# Learning a Binder Interface Step by Step

The target is an effector-binding domain-containing protein from Actinomycetes, possibly one domain of a longer chain.

Target sequence: MPSIVDRPAQRYVAERATLGIEEFPRIADRIPPLIGTLAGHGIAPAAAPFFRYRVLHPGMRFTVEAGVPLDAGFTPAAPAFLDEVPAGKYVLETYVGAPDGLAAATEAVLAWGAAEGLTWDRTDLAGSEEWGGRLEVLRTNPLEVPDPAQWVTDLLFRLAG

Starting binder: RPPEDSDWRSYAFHKIMGHLADILRNGDLESPENQARIASLRERIARFRSPAMREHLERFLEDVLQ

Predicted starting complex, target first:
């Protein structure tokens, strides 16, 4: 059951790519090096890593970030950068299962929000959708939990103010 | 190139399987483009080292193709 939660702003280090769906492993590959770089500076991640969808383009293409939350100050080397997930109200749905079911779960959450009369922090432009806060929080490390049916993903969708 | 089941790469691969299933279910499976996708998916799934992950993906792909 989706819920509405208040979230504080969350700083993070990330890399960003514009890619098609079949290229998604390329951005996911950036998470371990980002964590490793933080570890080399004595910084533990403040929370689970995430994908942040900045823009959904036609043809199942995405401008997406692989992000690692942090609370400490730190200057990344390009192409990594610092940014902030904005504070605000979010719809939260916790999905348990293999990620091949995430597309259907996402559609269900968005349909729920529409039925509830909610307004997303989203801007439509030239066939693309720009989102102020749309995240998949990767709460399970696949190396620690080999059975994908046990993986936990939080889906977050920022509401318009 | 990292193995398909390394760290978060495996998460991403499982994730794109759901999107690809929609393409395959809504499209012409016999088209050259979709046949190439299916062949590529089979080869990539075979490279997973984890039996649990490989089994899951094989079952998922079989269900999509039925």
């Amino acid at each position: 059951m989706p819920s509405i939660v208040d979230r504080p702003a969350q700083r993070y280090v990330a890399e960003r790519a514009t890619l098609g769906i079949e290229e998604f492993p390329r951005i996911a590959d950036r998470i371990p090096p980002l964590i490793g770089t933080l570890a080399g500076h004595g910084i533990a991640p403040a929370a689970a890593p995430f994908f942040r969808y900045r823009v959904l383009h036609p043809g199942m293409r995405f401008t997406v970030e692989a992000g690692v939350p942090l609370d400490a100050g730190f200057t990344p080397a390009a192409p990594a950068f610092l940014d902030e997930v904005p504070a605000g109200k979010y719809v939260l749905e916790t999905y348990v299962g293999a990620p091949d079911g995430l597309a259907a779960a996402t559609e269900a959450v968005l349909a729920w929000g529409a039925a509830e009369g909610l307004t997303w922090d989203r801007t439509d432009l030239a066939g693309s959708e720009e989102w102020g806060g749309r995240l998949e929080v990767l709460r399970t490390n696949p190396l620690e939990v080999p059975d994908p049916a046990q993986w936990v993903t939080d889906l977050l969708f920022r509401l318009a103010g | 190139r990292p193995p398909e089941d390394s760290d978060w790469r495996s998460y991403a691969f499982h994730k794109i399987m759901g999107h690809l299933a929609d393409i395959l279910r809504n499209g012409d499976l016999e088209s050259p483009e979709n046949q190439a996708r299916i062949a590529s998916l089979r080869e990539r799934i075979a490279r997973f080292r984890s039996p649990a992950m490989r089994e899951h993906l094989e079952r998922f792909l079989e269900d999509v193709l039925q």

Nothing here was measured in a lab: the structures are computed, and each effect is called from how favourably a structure prediction model rates the interface.

## Step 1: D5F

Would D5F be considered an affinity-maturing change?

Prediction: No, it erodes affinity, and the parent stays as it was. Position 5 lies in the loop ahead of the binder's first helix, where D5 only grazes the target's L143. F5 finds no lasting contact at all. Elsewhere, the binder's R44 side chain gains an H-bond to the backbone of the target's E22, but the design still ranks lower. A likely reason is that a large aromatic ring gains little where it has no target surface to cover.

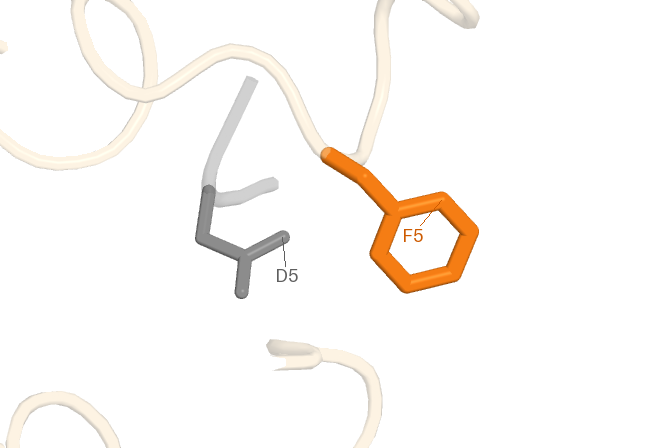
Close-up of D5F, with the old side chain in gray and the new one in orange; no residue of the target, whose color is blue, is close enough to be drawn. Each close-up shows one of several predicted models, with close polar atoms joined by dashes; the discussion ignores those that don't recur across predictions.

## Step 2: P2G + R9E + D22E + A52V

Comment on whether P2G + R9E + D22E + A52V favours or disfavours binding to the target.

Prediction: It disfavours binding, so the parent is kept. R9, on helix 1, rests on the target's P25 and forms a salt bridge with its D29. E9 stays beside both residues, but now sets a negative charge against a negative charge. G2 loses a faint touch on D29, E22 of the binder meets nothing, as D22 did, and V52 still just grazes P146. The charge clash at position 9 is the likeliest cause, though the four substitutions are not tested apart.

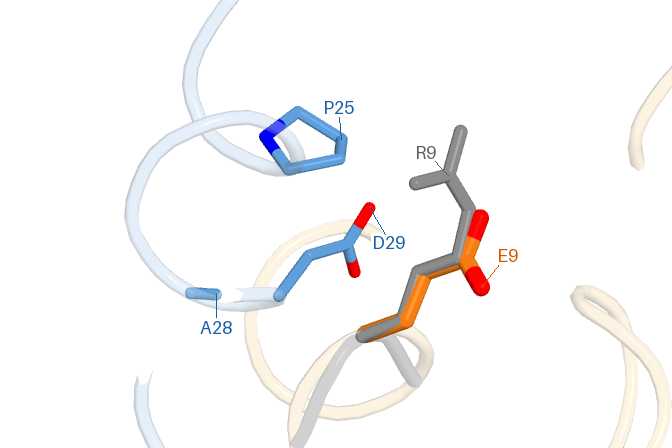
Close-up of R9E, with P25, A28 and D29 of the target.

## Step 3: K15H + I16W + R37N + A52E

How would you describe the impact of K15H + I16W + R37N + A52E on binding?

Prediction: Negative, most likely, and by a wide margin; the parent stands. On helix 1, K15 packs on the target's F24, H-bonds to Y53 and pairs with E136, while I16 nestles among I21, E22, F24 and P25. R37, on helix 2, forms a salt bridge with E22. With the substitutions in place, the model no longer settles on a trustworthy arrangement, so no new contacts can be read. Neutral N37 cannot keep its salt bridge, which may contribute, but the blame cannot be divided.

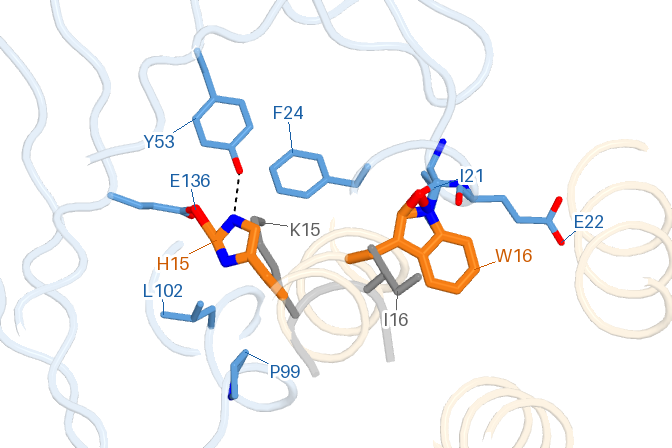
Close-up of K15H and I16W, with target residues including F24, Y53 and E136.

## Step 4: D7S

Would D7S be considered an affinity-maturing change?

Prediction: Yes, it matures affinity, and the D7S design becomes the parent. Position 7 is near the start of helix 1, where D7 packs on the target's P32 and L143. S7 keeps L143 and lets go of P32. Nearby, the binder's M53 picks up P142, while K15 and I16 each lose a packing contact. The substitution is alone, so the gain belongs to it: probably a charged group sits poorly against greasy residues, and a small neutral one costs less.

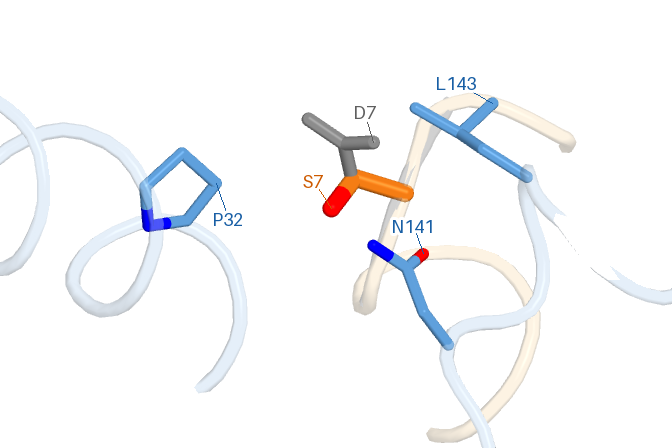
Close-up of D7S, with P32, N141 and L143 of the target.

## Step 5: Y11E + H14Y + K15Y + F60M

Comment on whether Y11E + H14Y + K15Y + F60M favours or disfavours binding to the target.

Prediction: It strongly disfavours binding, and the parent is unchanged. In the parent, Y11 lies at the heart of helix 1, against the target's F51, P99, L102, L138 and W151, with an H-bond to T153. H14 packs on P99, P148 and W151, K15 pairs with E136, and F60 on helix 3 covers D100. The new binding pose is too uncertain to interpret. Placing a charged E11 among so many hydrophobic residues is a plausible problem, but three other changes come with it.

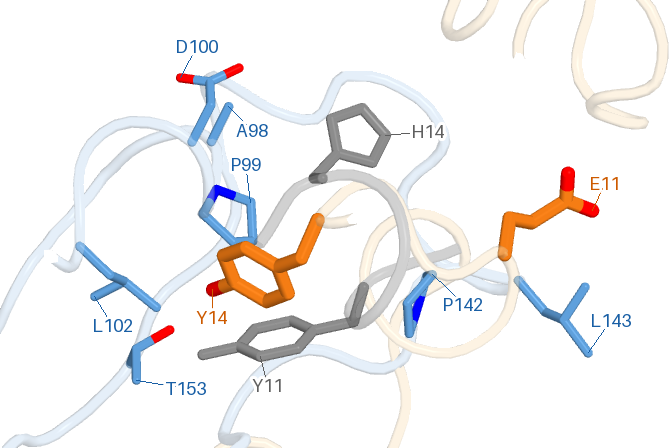
Close-up of H14Y and Y11E, laid onto the earlier design's pose, with target residues including P99, D100, L102 and T153.

## Step 6: A52E

How would you describe the impact of A52E on binding?

Prediction: Negative, most likely; the parent remains. Position 52 is on helix 3, where A52 lightly touches the target's P146, D147 and P148. E52 keeps only a light touch on P146, and although the binder's K15 regains packing on E136, the design ranks lower. This substitution is tested by itself. An acidic side chain near the target's own acidic D147 is probably unwelcome.

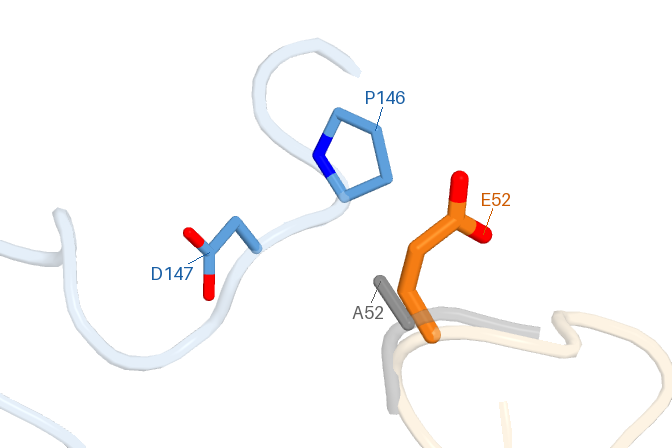
Close-up of A52E, with P146 and D147 of the target.

## Step 7: A12L + G18D

Would A12L + G18D be considered an affinity-maturing change?

Prediction: No, it erodes affinity heavily, and the parent holds. Both positions are on helix 1. A12 fits against the target's F24 and P25, and G18 passes close to D100. The model loses confidence in how the pair-substituted binder docks. D18 would bring a negative charge towards D100, and that may hurt, but the bulkier L12 could equally be responsible.

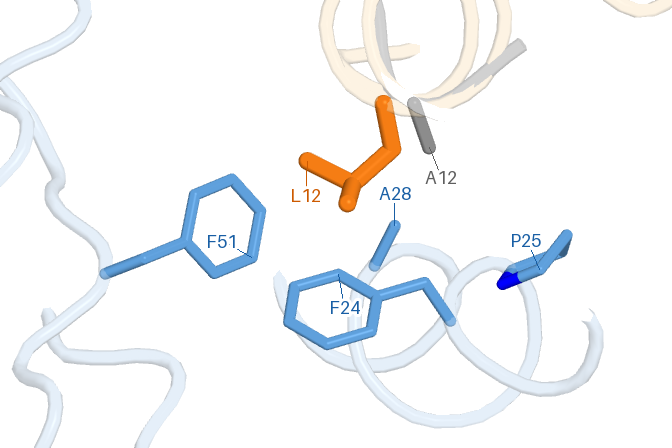
Close-up of A12L, with F24, P25, A28 and F51 of the target.

## Step 8: S7R + K15V

Comment on whether S7R + K15V favours or disfavours binding to the target.

Prediction: It disfavours binding, by a large amount, so the parent carries on. S7 packs on the target's L143, and K15 packs on F24 and P99 while H-bonding to Y53 and pairing with E136. No dependable pose survives the two changes. Valine has neither charge nor polar group, so it cannot replace lysine's links to Y53 and E136; that is a reasonable suspicion, with R7 as an untested accomplice.

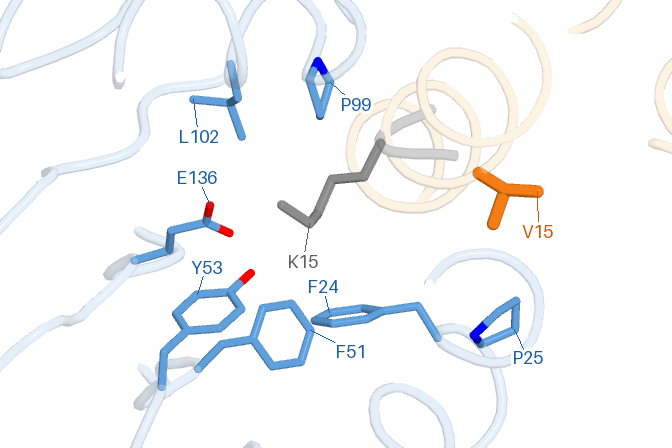
Close-up of K15V, laid onto the earlier design's pose, with target residues including F24, Y53 and E136.

## Step 9: R9W + H14F + I16A + M17D

How would you describe the impact of R9W + H14F + I16A + M17D on binding?

Prediction: Negative, most likely, and severely so; the parent is retained. All four sit on helix 1. R9 pairs with the target's D29, H14 packs on P99, P148 and W151, I16 packs on I21, E22 and P25, and M17 brushes D100. Afterwards the docking is unclear. W9 cannot form a salt bridge with D29, which may be part of the loss, but the changes cannot be ranked against one another.

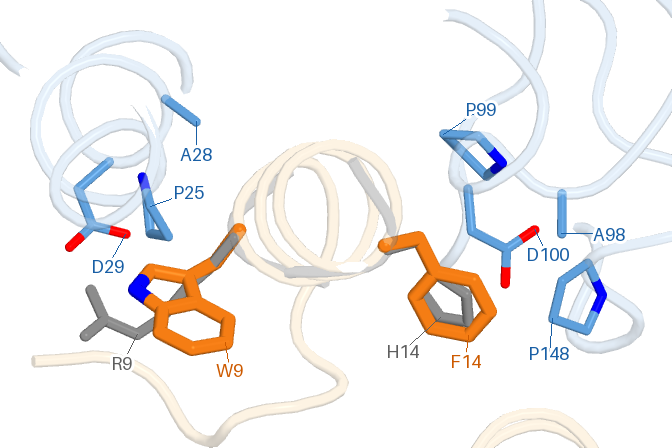
Close-up of H14F and R9W, with target residues including D29, P99, D100 and P148.

## Step 10: R9F + Y11L + K15Y + A52M

Would R9F + Y11L + K15Y + A52M be considered an affinity-maturing change?

Prediction: No, affinity drops sharply, and the parent stays. R9 and K15 are the parent's partners for the target's D29 and E136, Y11 fills the space between F51, L102, L138 and W151, and A52 skims the P146 to P148 stretch. The variant has no pose worth reading. Two positive charges facing acidic residues vanish together, a likely but unisolated cause.

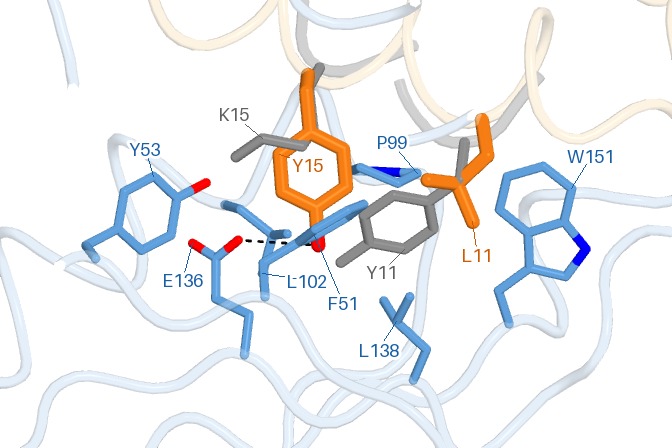
Close-up of K15Y and Y11L, with target residues including F51, Y53, E136 and W151.

## Step 11: W8Y + Y11I + H56Y + F60Y

Comment on whether W8Y + Y11I + H56Y + F60Y favours or disfavours binding to the target.

Prediction: It favours binding, and all four substitutions enter the new parent. On helix 1, Y8 keeps W8's packing on the target's I31, P32, P49, L138, N141 and P142, losing only T140. I11 gives up F51, L102 and the H-bond to T153, but keeps P99, L138 and W151 and adds P142. On helix 3, Y56 loses H56's contacts, while Y60 trades packing on D100 for an H-bond to it. R44 gains an H-bond to E22's backbone, and M53 loses three packing contacts. The contacts do not clearly explain the gain, which belongs to the group.

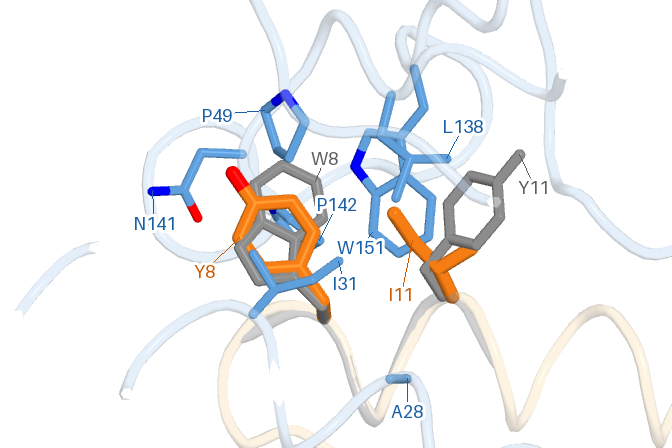
Close-up of W8Y and Y11I, with target residues including I31, P49, L138, P142 and W151.

## Step 12: H14V + K15F + G18Y + H19K

How would you describe the impact of H14V + K15F + G18Y + H19K on binding?

Prediction: Negative, most likely, and large; the parent is untouched. Along helix 1, H14 packs on the target's P99, P148 and W151, and its backbone H-bonds with that of D100. K15 holds Y53 and E136, G18 skirts D100, and H19 packs on I21 and M60. The model cannot place the variant reliably. F15 has no charge to offer E136, one probable cost among four changes.

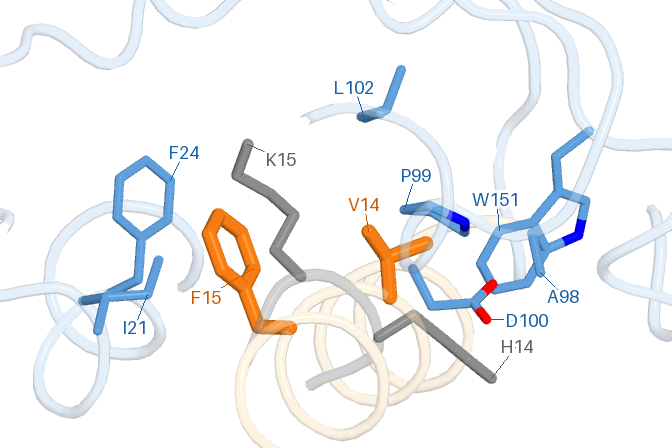
Close-up of K15F and H14V, laid onto the earlier design's pose, with target residues including F24, P99, D100 and W151.

## Step 13: R9Q + S10N + A12N + K15R

Would R9Q + S10N + A12N + K15R be considered an affinity-maturing change?

Prediction: No, it erodes affinity by a wide margin, and the parent continues. R9 pairs with the target's D29, S10 just reaches P142 and W151, A12 packs on F24 and P25, and K15 pairs with E136. Confidence in the pose collapses. R15 keeps the positive charge, so charge loss there cannot be the reason. Polar N12 against F24 and P25 is one candidate, but nothing separates it from the rest.

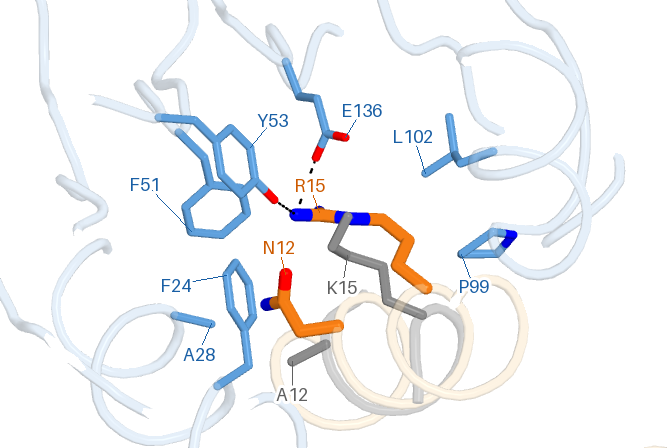
Close-up of K15R and A12N, with target residues including F24, Y53 and E136.

## Step 14: G18A + M53H

Comment on whether G18A + M53H favours or disfavours binding to the target.

Prediction: It favours binding, and the pair joins the parent. On helix 1, A18 now packs on the target's D100, which G18 only skimmed. On helix 3, H53 keeps P148 and adds W151. The binder's P2 gains D29 and its Y56 gains A98; H14 exchanges its backbone-to-backbone H-bond with D100 for another H-bond to that residue. I16 loses I21, and H19 loses M60. Alanine's small extra bulk probably helps it meet D100, though the two substitutions share the credit.

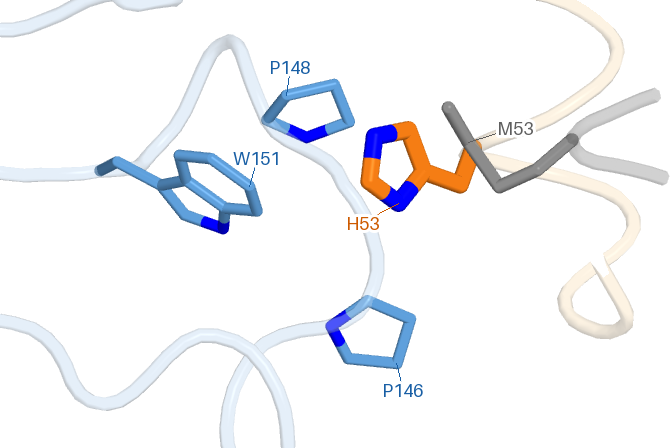
Close-up of M53H, with P146, P148 and W151 of the target.

## Step 15: D5Y + S6L + K15F + S50V

How would you describe the impact of D5Y + S6L + K15F + S50V on binding?

Prediction: Negative, most likely, and strongly; the parent persists. D5 and S6, in the leading loop, have no steady target contact, and S50, in a later loop, barely meets P146. K15 is the busy one, packing on the target's F24 and F51, H-bonding to Y53 and pairing with E136. The variant's pose is unreliable. Losing lysine's charge is the most obvious suspect, but it is not isolated.

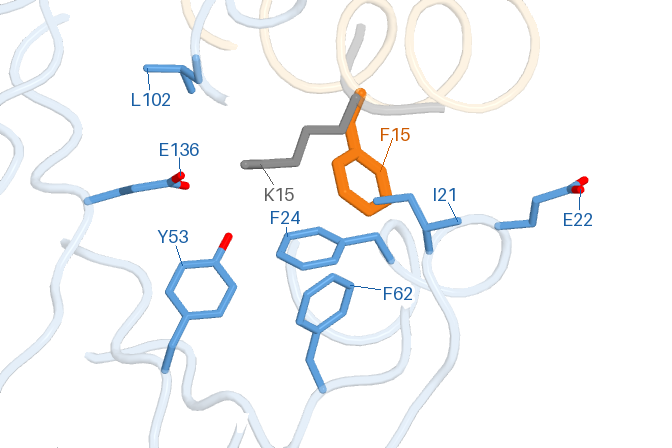
Close-up of K15F, laid onto the earlier design's pose, with target residues including F24, Y53, F62 and E136.

## Step 16: H14E + K15E + H53Y + Y56E

Would H14E + K15E + H53Y + Y56E be considered an affinity-maturing change?

Prediction: No, it costs a great deal of affinity, and the parent stays put. H14 and Y56 both H-bond to the target's D100, K15 pairs with E136, and H53 packs on P148 and W151. No firm pose emerges. Three new acids arrive where the parent faces D100 and E136, so repulsion between like charges is a natural inference, though the share of each change is unknown.

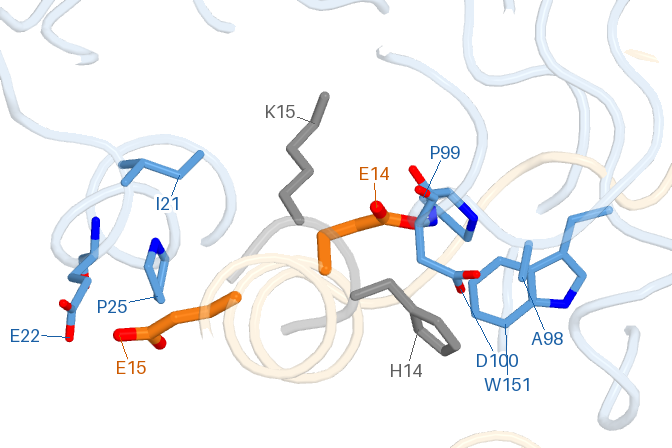
Close-up of H14E and K15E, laid onto the earlier design's pose, with target residues including E22, P99, D100 and W151.

## Step 17: A18F + L20K + A52N + Y60K

Comment on whether A18F + L20K + A52N + Y60K favours or disfavours binding to the target.

Prediction: It disfavours binding, and greatly; the parent is kept. Yet the contacts look busy. F18 packs on the target's D100 and A103, K20 forms a salt bridge with E22, and K60 forms one with D100, where Y60 had packed. On the debit side, N52 loses A52's packing on D147, and P2 loses D29. These contacts do not explain so large a fall, a reminder that added salt bridges alone do not guarantee a better prediction.

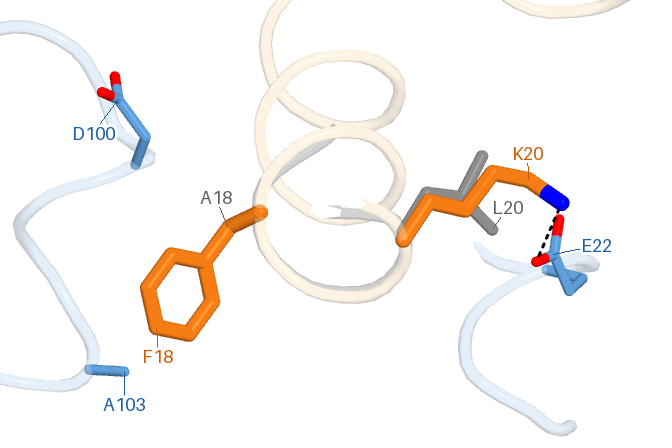
Close-up of A18F and L20K, with E22, D100 and A103 of the target.

## Step 18: Y8F + R9A + K15T + A52G

How would you describe the impact of Y8F + R9A + K15T + A52G on binding?

Prediction: Negative, most likely, and by a large amount; the parent survives. Y8 packs on six target residues from I31 to P142, R9 pairs with D29, K15 pairs with E136, and A52 packs on D147. The variant gives no clear pose. A9 and T15 remove both positive charges that answer the target's acids, a likely factor, while the effect of F8 stays hidden.

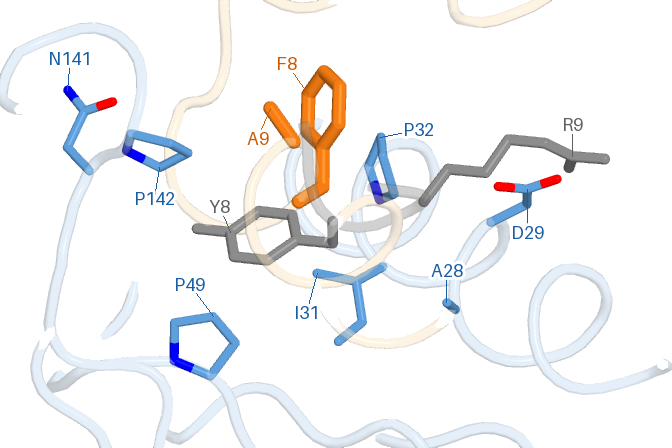
Close-up of Y8F and R9A, with target residues including D29, I31, P49 and P142.

## Step 19: Y8V

Would Y8V be considered an affinity-maturing change?

Prediction: No, it erodes affinity severely, and the parent is not replaced. Here position 8 is tested alone. Y8 packs on the target's I31, P32, P49, L138, N141 and P142; V8 keeps only I31 and meets A28 and F51 instead. R9 also loses packing on D29, and Y56 loses packing on D100. Valine is probably too small to cover the surface that tyrosine's ring does.

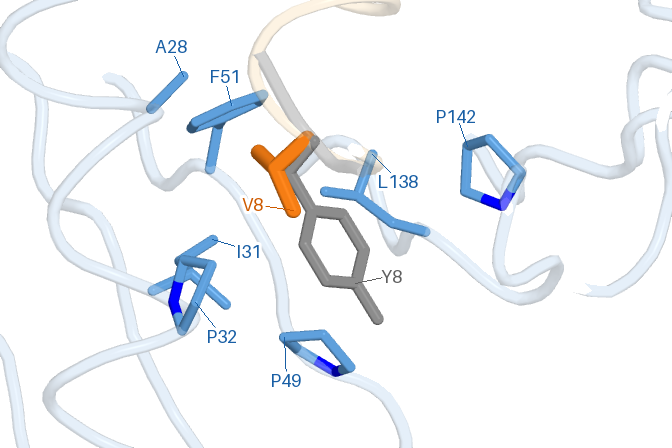
Close-up of Y8V, with target residues including I31, P32, P49, L138 and P142.

## The best design

The best design is the parent formed in step 14, carrying D7S, W8Y, Y11I, G18A, M53H, H56Y and F60Y. It is predicted to be far better than the start, with a confidently modelled interface.

Final binder: RPPEDSSYRSIAFHKIMAHLADILRNGDLESPENQARIASLRERIARFRSPAHREYLERYLEDVLQ

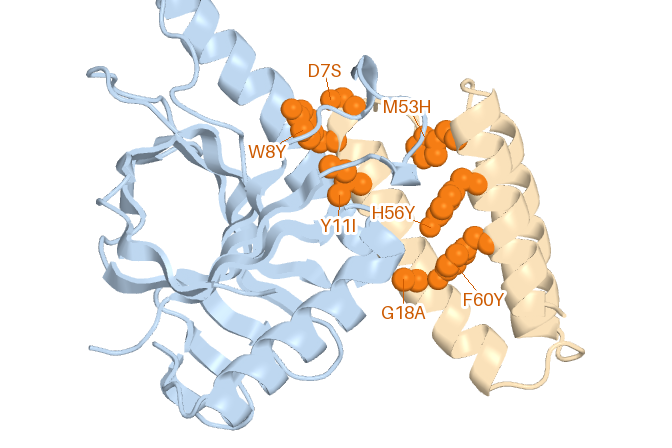
The whole final complex, with the target in pale blue, the binder in pale orange, and the side chains that differ from the start as orange spheres.

## What this target wants from a binder

The predictions favor a first helix that carries most of the interface. Position 8 wants a large aromatic side chain against the target's I31, P32, P49, L138 and P142: tyrosine serves well, and valine alone costs a lot. Position 11 appears to suit isoleucine, near P99, L138, P142 and W151. Position 7 favors a small neutral serine over aspartate, a result tested on its own.

Positive charge looks valuable at positions 9 and 15, facing the target's D29 and E136. Every replacement there falls, but always in company, and K15R falls despite keeping its charge, so lysine itself may matter. The same caution covers H14, I16 and A12, whose replacements all fail within groups.

Around the target's D100, small alanine at 18 and tyrosines at 56 and 60 belong to winning combinations, as does histidine at 53, near P148 and W151. Larger or acidic residues at 18 appear only in losing ones.

What should be avoided? The predictions speak against glutamate at 52 and phenylalanine at 5, each tested alone. More tentatively, they disfavor acids facing D29, D100 or E136.